# Designing a minibinder against the phosphatase KdsC

An aspartate sits on a loop of KdsC, the 3-deoxy-D-manno-octulosonate 8-phosphate phosphatase from Pseudomonadota, beside a largely nonpolar stretch of helical surface. The 63-residue minibinder discussed here was modelled with two helices lying across that site.

Target sequence: MITEKLKKIKLVITDIDGVLTDGLLHYDANGEAIKSFHVRDGLGIRMLIESGIQVAVLSGRDSSILRKRIADLKISHFILGKLEKESACFQLMQQNNVAAEETAYIGDDSVDLPAFAVCGLSFTVADAPQYVKTCADYVLQLGGGKGAFREMSDMILEAQGKSEVYATAKGFLKTVEKMTQ

Starting binder: SIEMLKQGVLYFKKEMDAERAKFIEVKNNGKSSKEEKLEAVRKLLKAVFPYDYIKAQYERAKQ

Computed backbone of the complex, before any changes:
Amino acid sequence: MITEKLKKIKLVITDIDGVLTDGLLHYDANGEAIKSFHVRDGLGIRMLIESGIQVAVLSGRDSSILRKRIADLKISHFILGKLEKESACFQLMQQNNVAAEETAYIGDDSVDLPAFAVCGLSFTVADAPQYVKTCADYVLQLGGGKGAFREMSDMILEAQGKSEVYATAKGFLKTVEKMTQ
Amino acid sequence: SIEMLKQGVLYFKKEMDAERAKFIEVKNNGKSSKEEKLEAVRKLLKAVFPYDYIKAQYERAKQ
């Protein structure tokens, strides 16, 4: 059942805090100073994009840290600083010429529930509140900032028979791994 | 009593599971409007919170 939905996905919309991060905000007197991102999630994003699946960021927050990460990953589609996630999801779907049934959403908190309702396939992370898990189509085994996005991206690519993306990207992945060591 | 709490858990779980099934049906219906989908998730949340509350009371009482 979920496999049939995974096969249809052409757009992945992701929240940031609590999904690509562990949900902690690292403040100093000037505001948020640091965000920590998992390298495997970044590679999951790149693998989706290289396979022809669009990735968009949707966040209620807007910061230079977030914009730098978006730029580094070459994500072309994003809506930042918007709390009304359902209308933002429709905007991203329209911009990418995809239907709701072709759109996956990953989120972790109550503000994501409207997006869960309007996107064809919804994911949440292992450390999300129970009521968020109850509303999601699928609960990932990994937590926010701990590889949950990569777990989801692997599921999508496998269901679509795009395992050759891993083989085609091997040189790129080895170069990235060498740089991060 | 612990037994009364257990029966409450079973009752509210049944209510929550029924609302979850309705939400899934509305969400997957190609004719459902945005407003219907949002209302369905609101109804599901209304069923989830009493369940979470009574389950927490039951687990505390077992300690």

All structures and effects on binding came from a computer model's assessment of the interface, and none was measured. Each variant was made from, and compared with, the best design so far, which I call the reference.

## The loop contacts and the nonpolar face

Following K27N, the binder was predicted to bind far more weakly. Lys27, on binder helix 1, had formed a salt bridge with the target's Asp137 and hydrogen bonds to its Ser122 and the backbone of its Phe116. The variant could not be placed reliably, probably because a short, neutral asparagine could not replace that network.

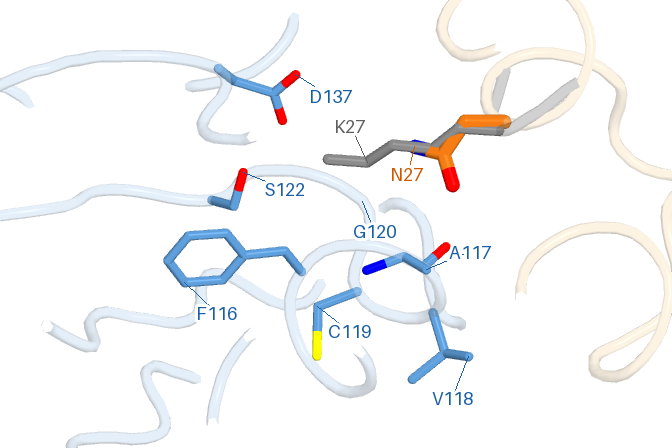
K27N laid onto the reference pose near target Phe116, Ser122 and Asp137, with the old side chain gray, the new one orange and target residues blue. Throughout, dashed lines are the polar contacts of just the one model drawn; a bond that most other predictions lack is treated as absent in the text.

Applied to the reference, R20H disfavored binding in the prediction. Arg20, also on helix 1, had donated a hydrogen bond to the backbone of target Thr134. No dependable pose emerged, but histidine is shorter and mostly uncharged, which may have made it a poorer partner for the carbonyl.

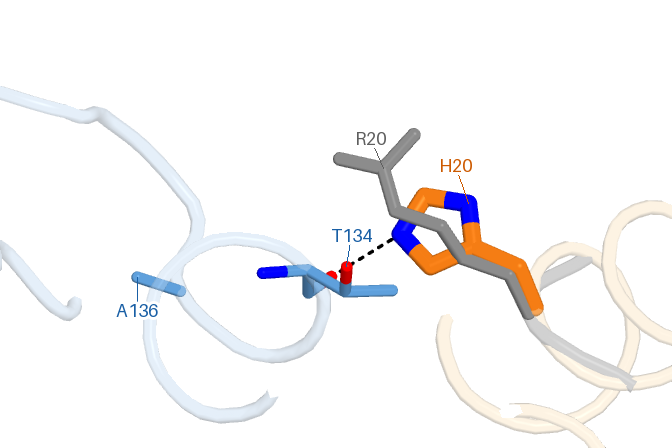
R20H beside target Thr134 and Ala136.

For the variant combining L38E and L44G, computed binding was far weaker than the reference's. On binder helix 2, Leu38 had rested against target Glu86 and Pro114, and Leu44 against target Cys135. The new arrangement was uncertain. Putting an acid near Glu86 could have hurt, as could losing packing and helix stability to glycine, and the pair did not separate these effects.

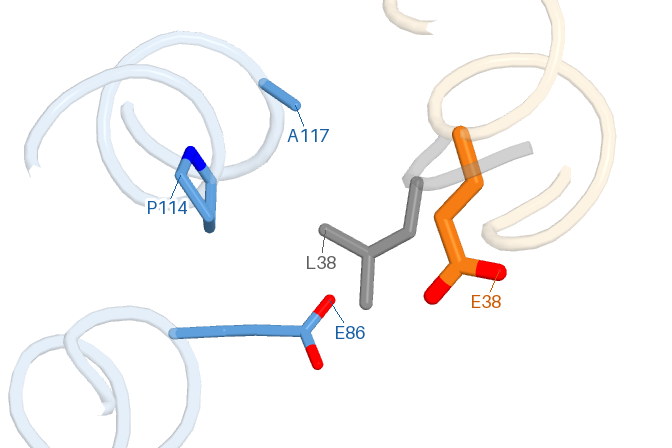
L38E with target Glu86, Pro114 and Ala117.

With R20N and N28D, the binder was expected to bind less tightly. The mutations replaced two hydrogen-bonding residues on helix 1: Arg20, which had reached target Thr134, and Asn28, which had reached target Lys5. An aspartate might in principle suit that lysine, but the complex was poorly defined and neither mutation was tested alone.

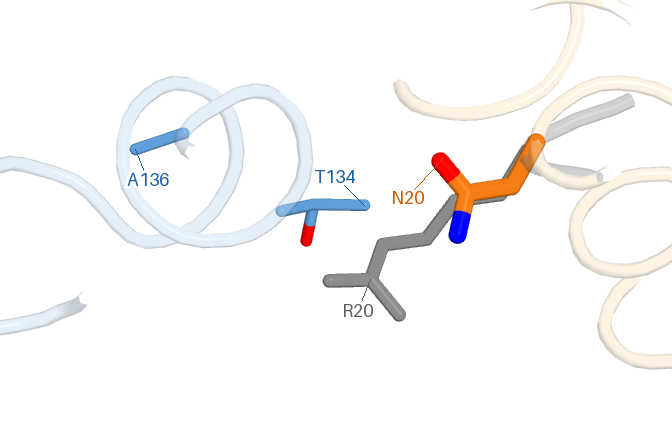
R20N beside target Thr134 and Ala136.

When L38F went into the binder, predicted affinity fell. The model gave no trustworthy placement for the phenylalanine. Since the side chain stayed hydrophobic, I suspect the rigid ring fitted less well than leucine against target Glu86 and Pro114. The starting design remained the reference.

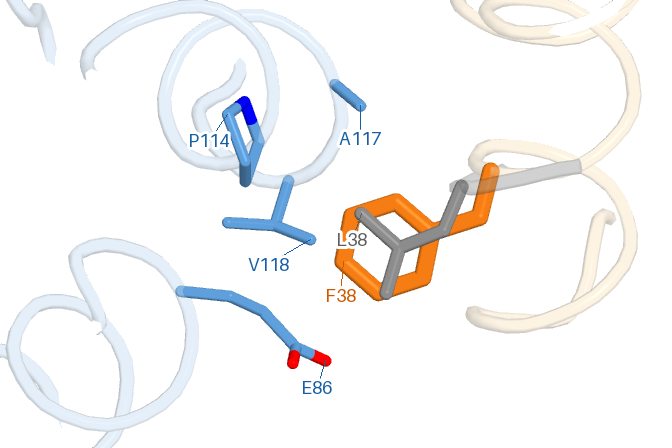
L38F among target Glu86, Pro114, Ala117 and Val118.

## Around target Thr134 and the adjoining loop

Following M16R, the binder was predicted to bind far more strongly, and this variant became the reference. Both methionine and arginine only grazed target Thr134 from helix 1. Elsewhere, binder Lys27 gained contact with target Gly120, while binder Lys34 lost contact with target Glu86. These small shifts did not explain so large a gain.

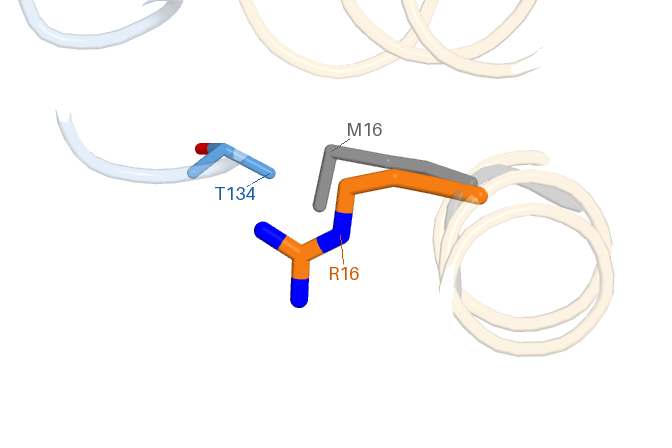
M16R next to target Thr134.

Applied to this new reference, L44R strongly disfavored modelled binding. Binder Leu44 had covered target Cys135, and the arginine variant found no convincing pose. A long, charged side chain was probably hard to accommodate at this nonpolar contact. The earlier variant containing L44G was consistent with a preference for leucine here.

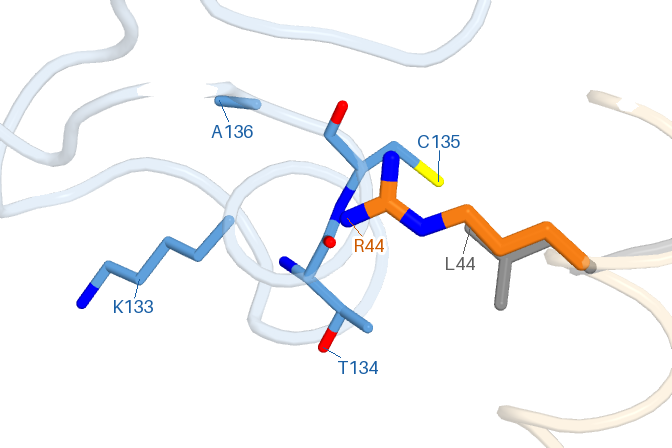
L44R laid onto the reference pose near target Lys133, Thr134, Cys135 and Ala136.

The D52E variant's predicted binding was far weaker than that of the reference. Asp52, on binder helix 2, had only brushed target Gln130 and Tyr131, and the glutamate version could not be positioned with confidence. The mutation kept the charge and added just one methylene, so length may have mattered, though the contacts offered no clear cause.

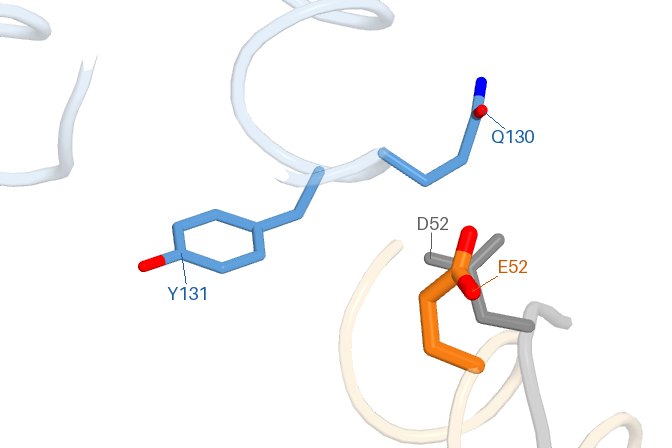
D52E beside target Gln130 and Tyr131.

With R16K and K27L, the binder was expected to bind far less tightly. Binder Arg16 had made only a glancing contact with target Thr134. Binder Lys27, however, had engaged the target's Ser122, Asp137 and Gly120, plus the backbone of Phe116 and Cys119. No reliable complex was obtained. Leucine's side chain cannot form hydrogen bonds or salt bridges, making it the likelier culprit given K27N, but R16K may have contributed.

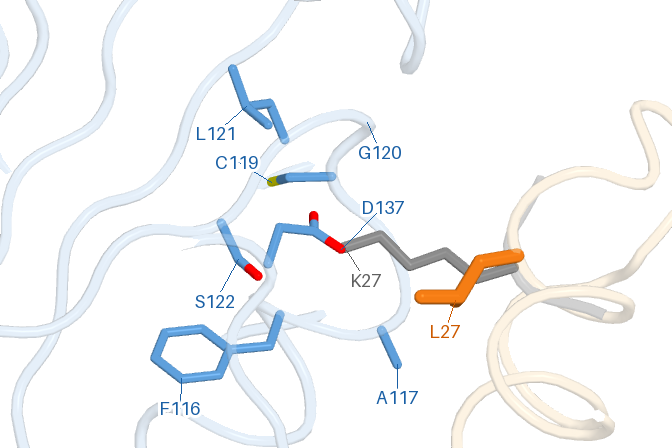
K27L laid onto the reference pose among target Phe116, Cys119, Gly120, Ser122 and Asp137.

When R20K was introduced, computed affinity held, and the reference was kept. Binder Arg20 had been hydrogen bonding to the backbone of both target Thr134 and Ala136. Lysine retained only the Thr134 bond, which suggested that the Ala136 bond was dispensable.

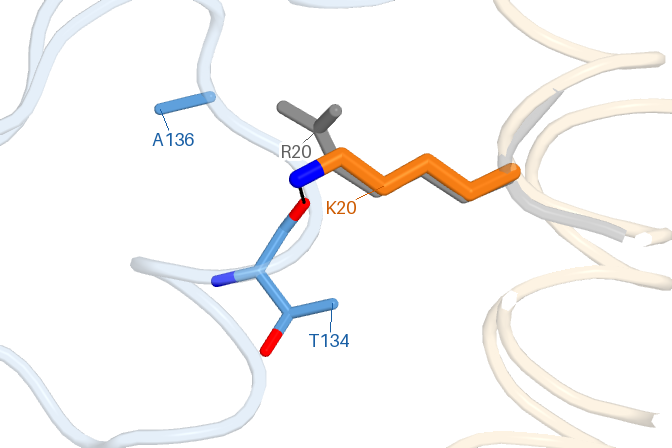
R20K beside target Thr134 and Ala136.

Following I24F, modelled binding grew stronger, and the mutation was carried forward. Ile24 on binder helix 1 had made no consistent contact, whereas phenylalanine lay against target Ala136 and Asp137. The larger ring plausibly helped by covering loop surface beyond isoleucine's reach. Binder Lys27 also came close to target Lys5, a potentially repulsive pairing that did not prevent the gain.

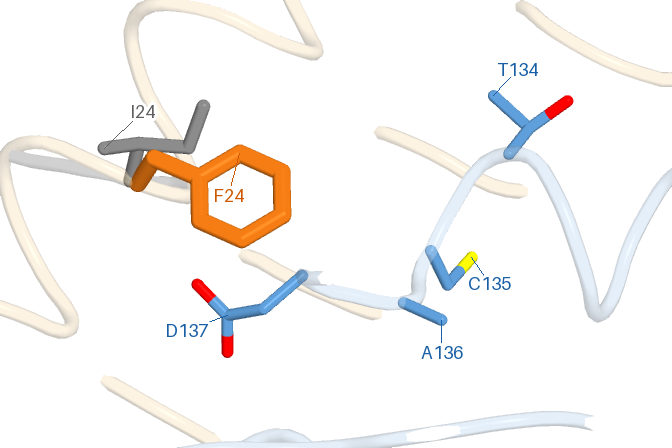
I24F with target Thr134, Cys135, Ala136 and Asp137.

## Across the site, between target Phe90 and Tyr131

Applied to the reference, K34W was predicted to be binding-neutral and was not kept. Lys34 on binder helix 2 had leaned on target Phe90, and tryptophan added contacts with target Glu86 and Val118. Touching more of the target brought no evident benefit here.

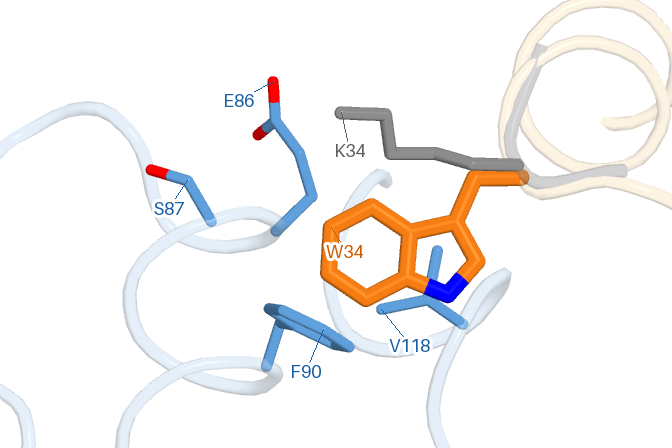
K34W among target Glu86, Ser87, Phe90 and Val118.

R20H was then assessed in the updated background, and its computed binding was weaker than the reference's. Histidine kept the hydrogen bond to the target's Thr134 backbone but lost the one to Ala136, and binder Lys27 no longer sat close to target Lys5. Lysine at binder position 20 had lost the same bond without penalty, so positive charge or reach seemed the better explanation.

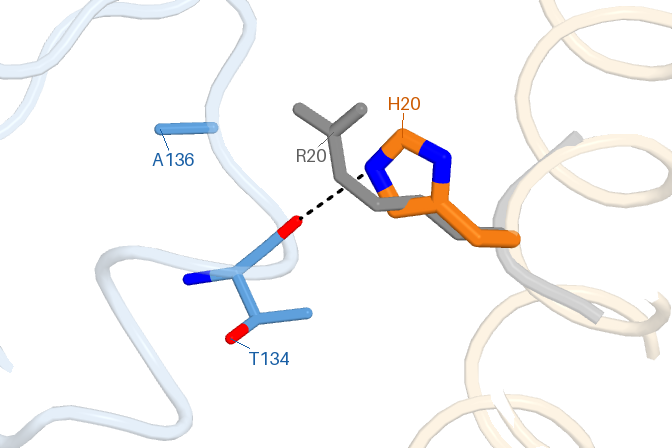
R20H near target Thr134 and Ala136.

With V48A and F49L, the binder was expected to bind more tightly, and both mutations entered the reference. On helix 2, Val48 had pressed against target Tyr131 and Thr134, which alanine only skimmed, while Leu49 preserved the phenylalanine's contact with Tyr131. Binder Arg16 and Leu44 now packed against target Thr134, and binder Asp52 against target Gln130. Smaller side chains may have let their neighbors settle closer, though neither mutation could be credited alone.

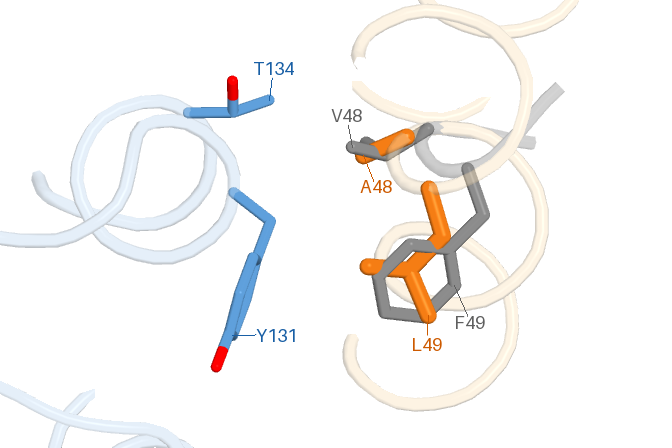
V48A and F49L beside target Tyr131 and Thr134.

When K27H went into the binder, predicted affinity fell sharply. Lys27 had bridged the target's Phe116 and Cys119 carbonyls, Ser122 and Asp137, and the histidine variant had no well-defined binding mode. Like asparagine and leucine, histidine presumably lacked the reach and steady positive charge this pocket favored.

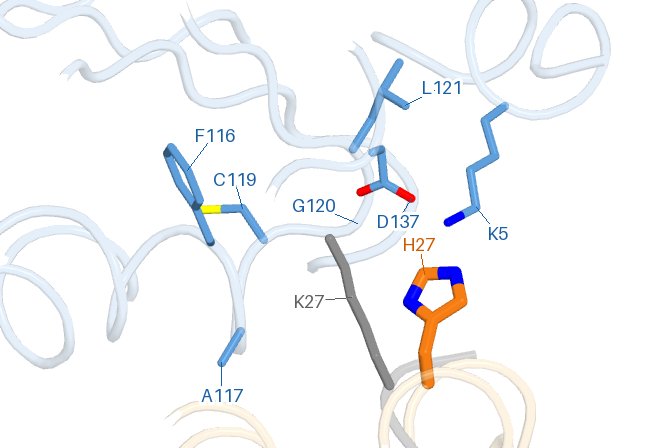
K27H laid onto the reference pose near target Lys5, Phe116, Cys119 and Asp137.

Following K34V, the binder was predicted to bind about as strongly as before, so the reference stood. Valine kept the lysine's contact with target Phe90. Binder Lys27 lost its hydrogen bond to target Ser122 at no apparent cost, suggesting that this part of its network could be spared.

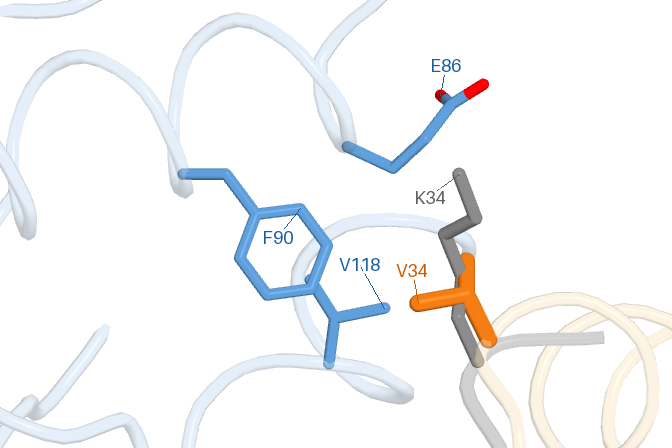
K34V with target Glu86, Phe90 and Val118.

## The interface as a whole

The best design carried M16R, I24F, V48A and F49L. Its interface was modelled with confidence, and its predicted binding was far better than that of the start.

Final binder: SIEMLKQGVLYFKKERDAERAKFFEVKNNGKSSKEEKLEAVRKLLKAALPYDYIKAQYERAKQ

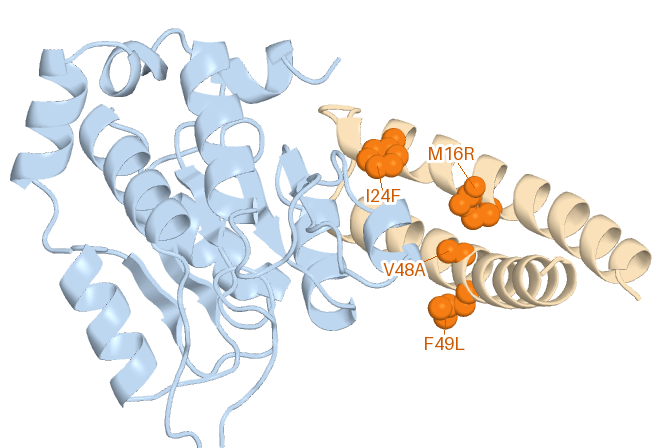
The final complex, with the target pale blue, the binder pale orange and the side chains changed by M16R, I24F, V48A and F49L as orange spheres.

On binder helix 1, the predictions most consistently favored lysine at position 27, facing target Asp137 and the nearby backbone carbonyls. They also favored arginine or lysine at 20 for the target's Thr134 backbone, and phenylalanine at 24 over its Ala136 and Asp137. Arginine was strongly preferred to methionine at 16, for reasons that remained unclear.

On binder helix 2, they favored moderately sized nonpolar side chains: leucine at 38 against target Pro114, leucine at 44 against target Cys135, and the Ala48 and Leu49 pair by target Tyr131. Binder Val41 and Leu45, like Phe23 on helix 1, also supplied packing but were never varied. Position 52 did best as aspartate, while 34 accepted lysine, tryptophan or valine.

The predictions argued against replacing binder Lys27, and against histidine at 20, phenylalanine at 38, arginine at 44 or glutamate at 52. They also disfavored L38E with L44G and R20N with N28D, although those mutations were only assessed in pairs.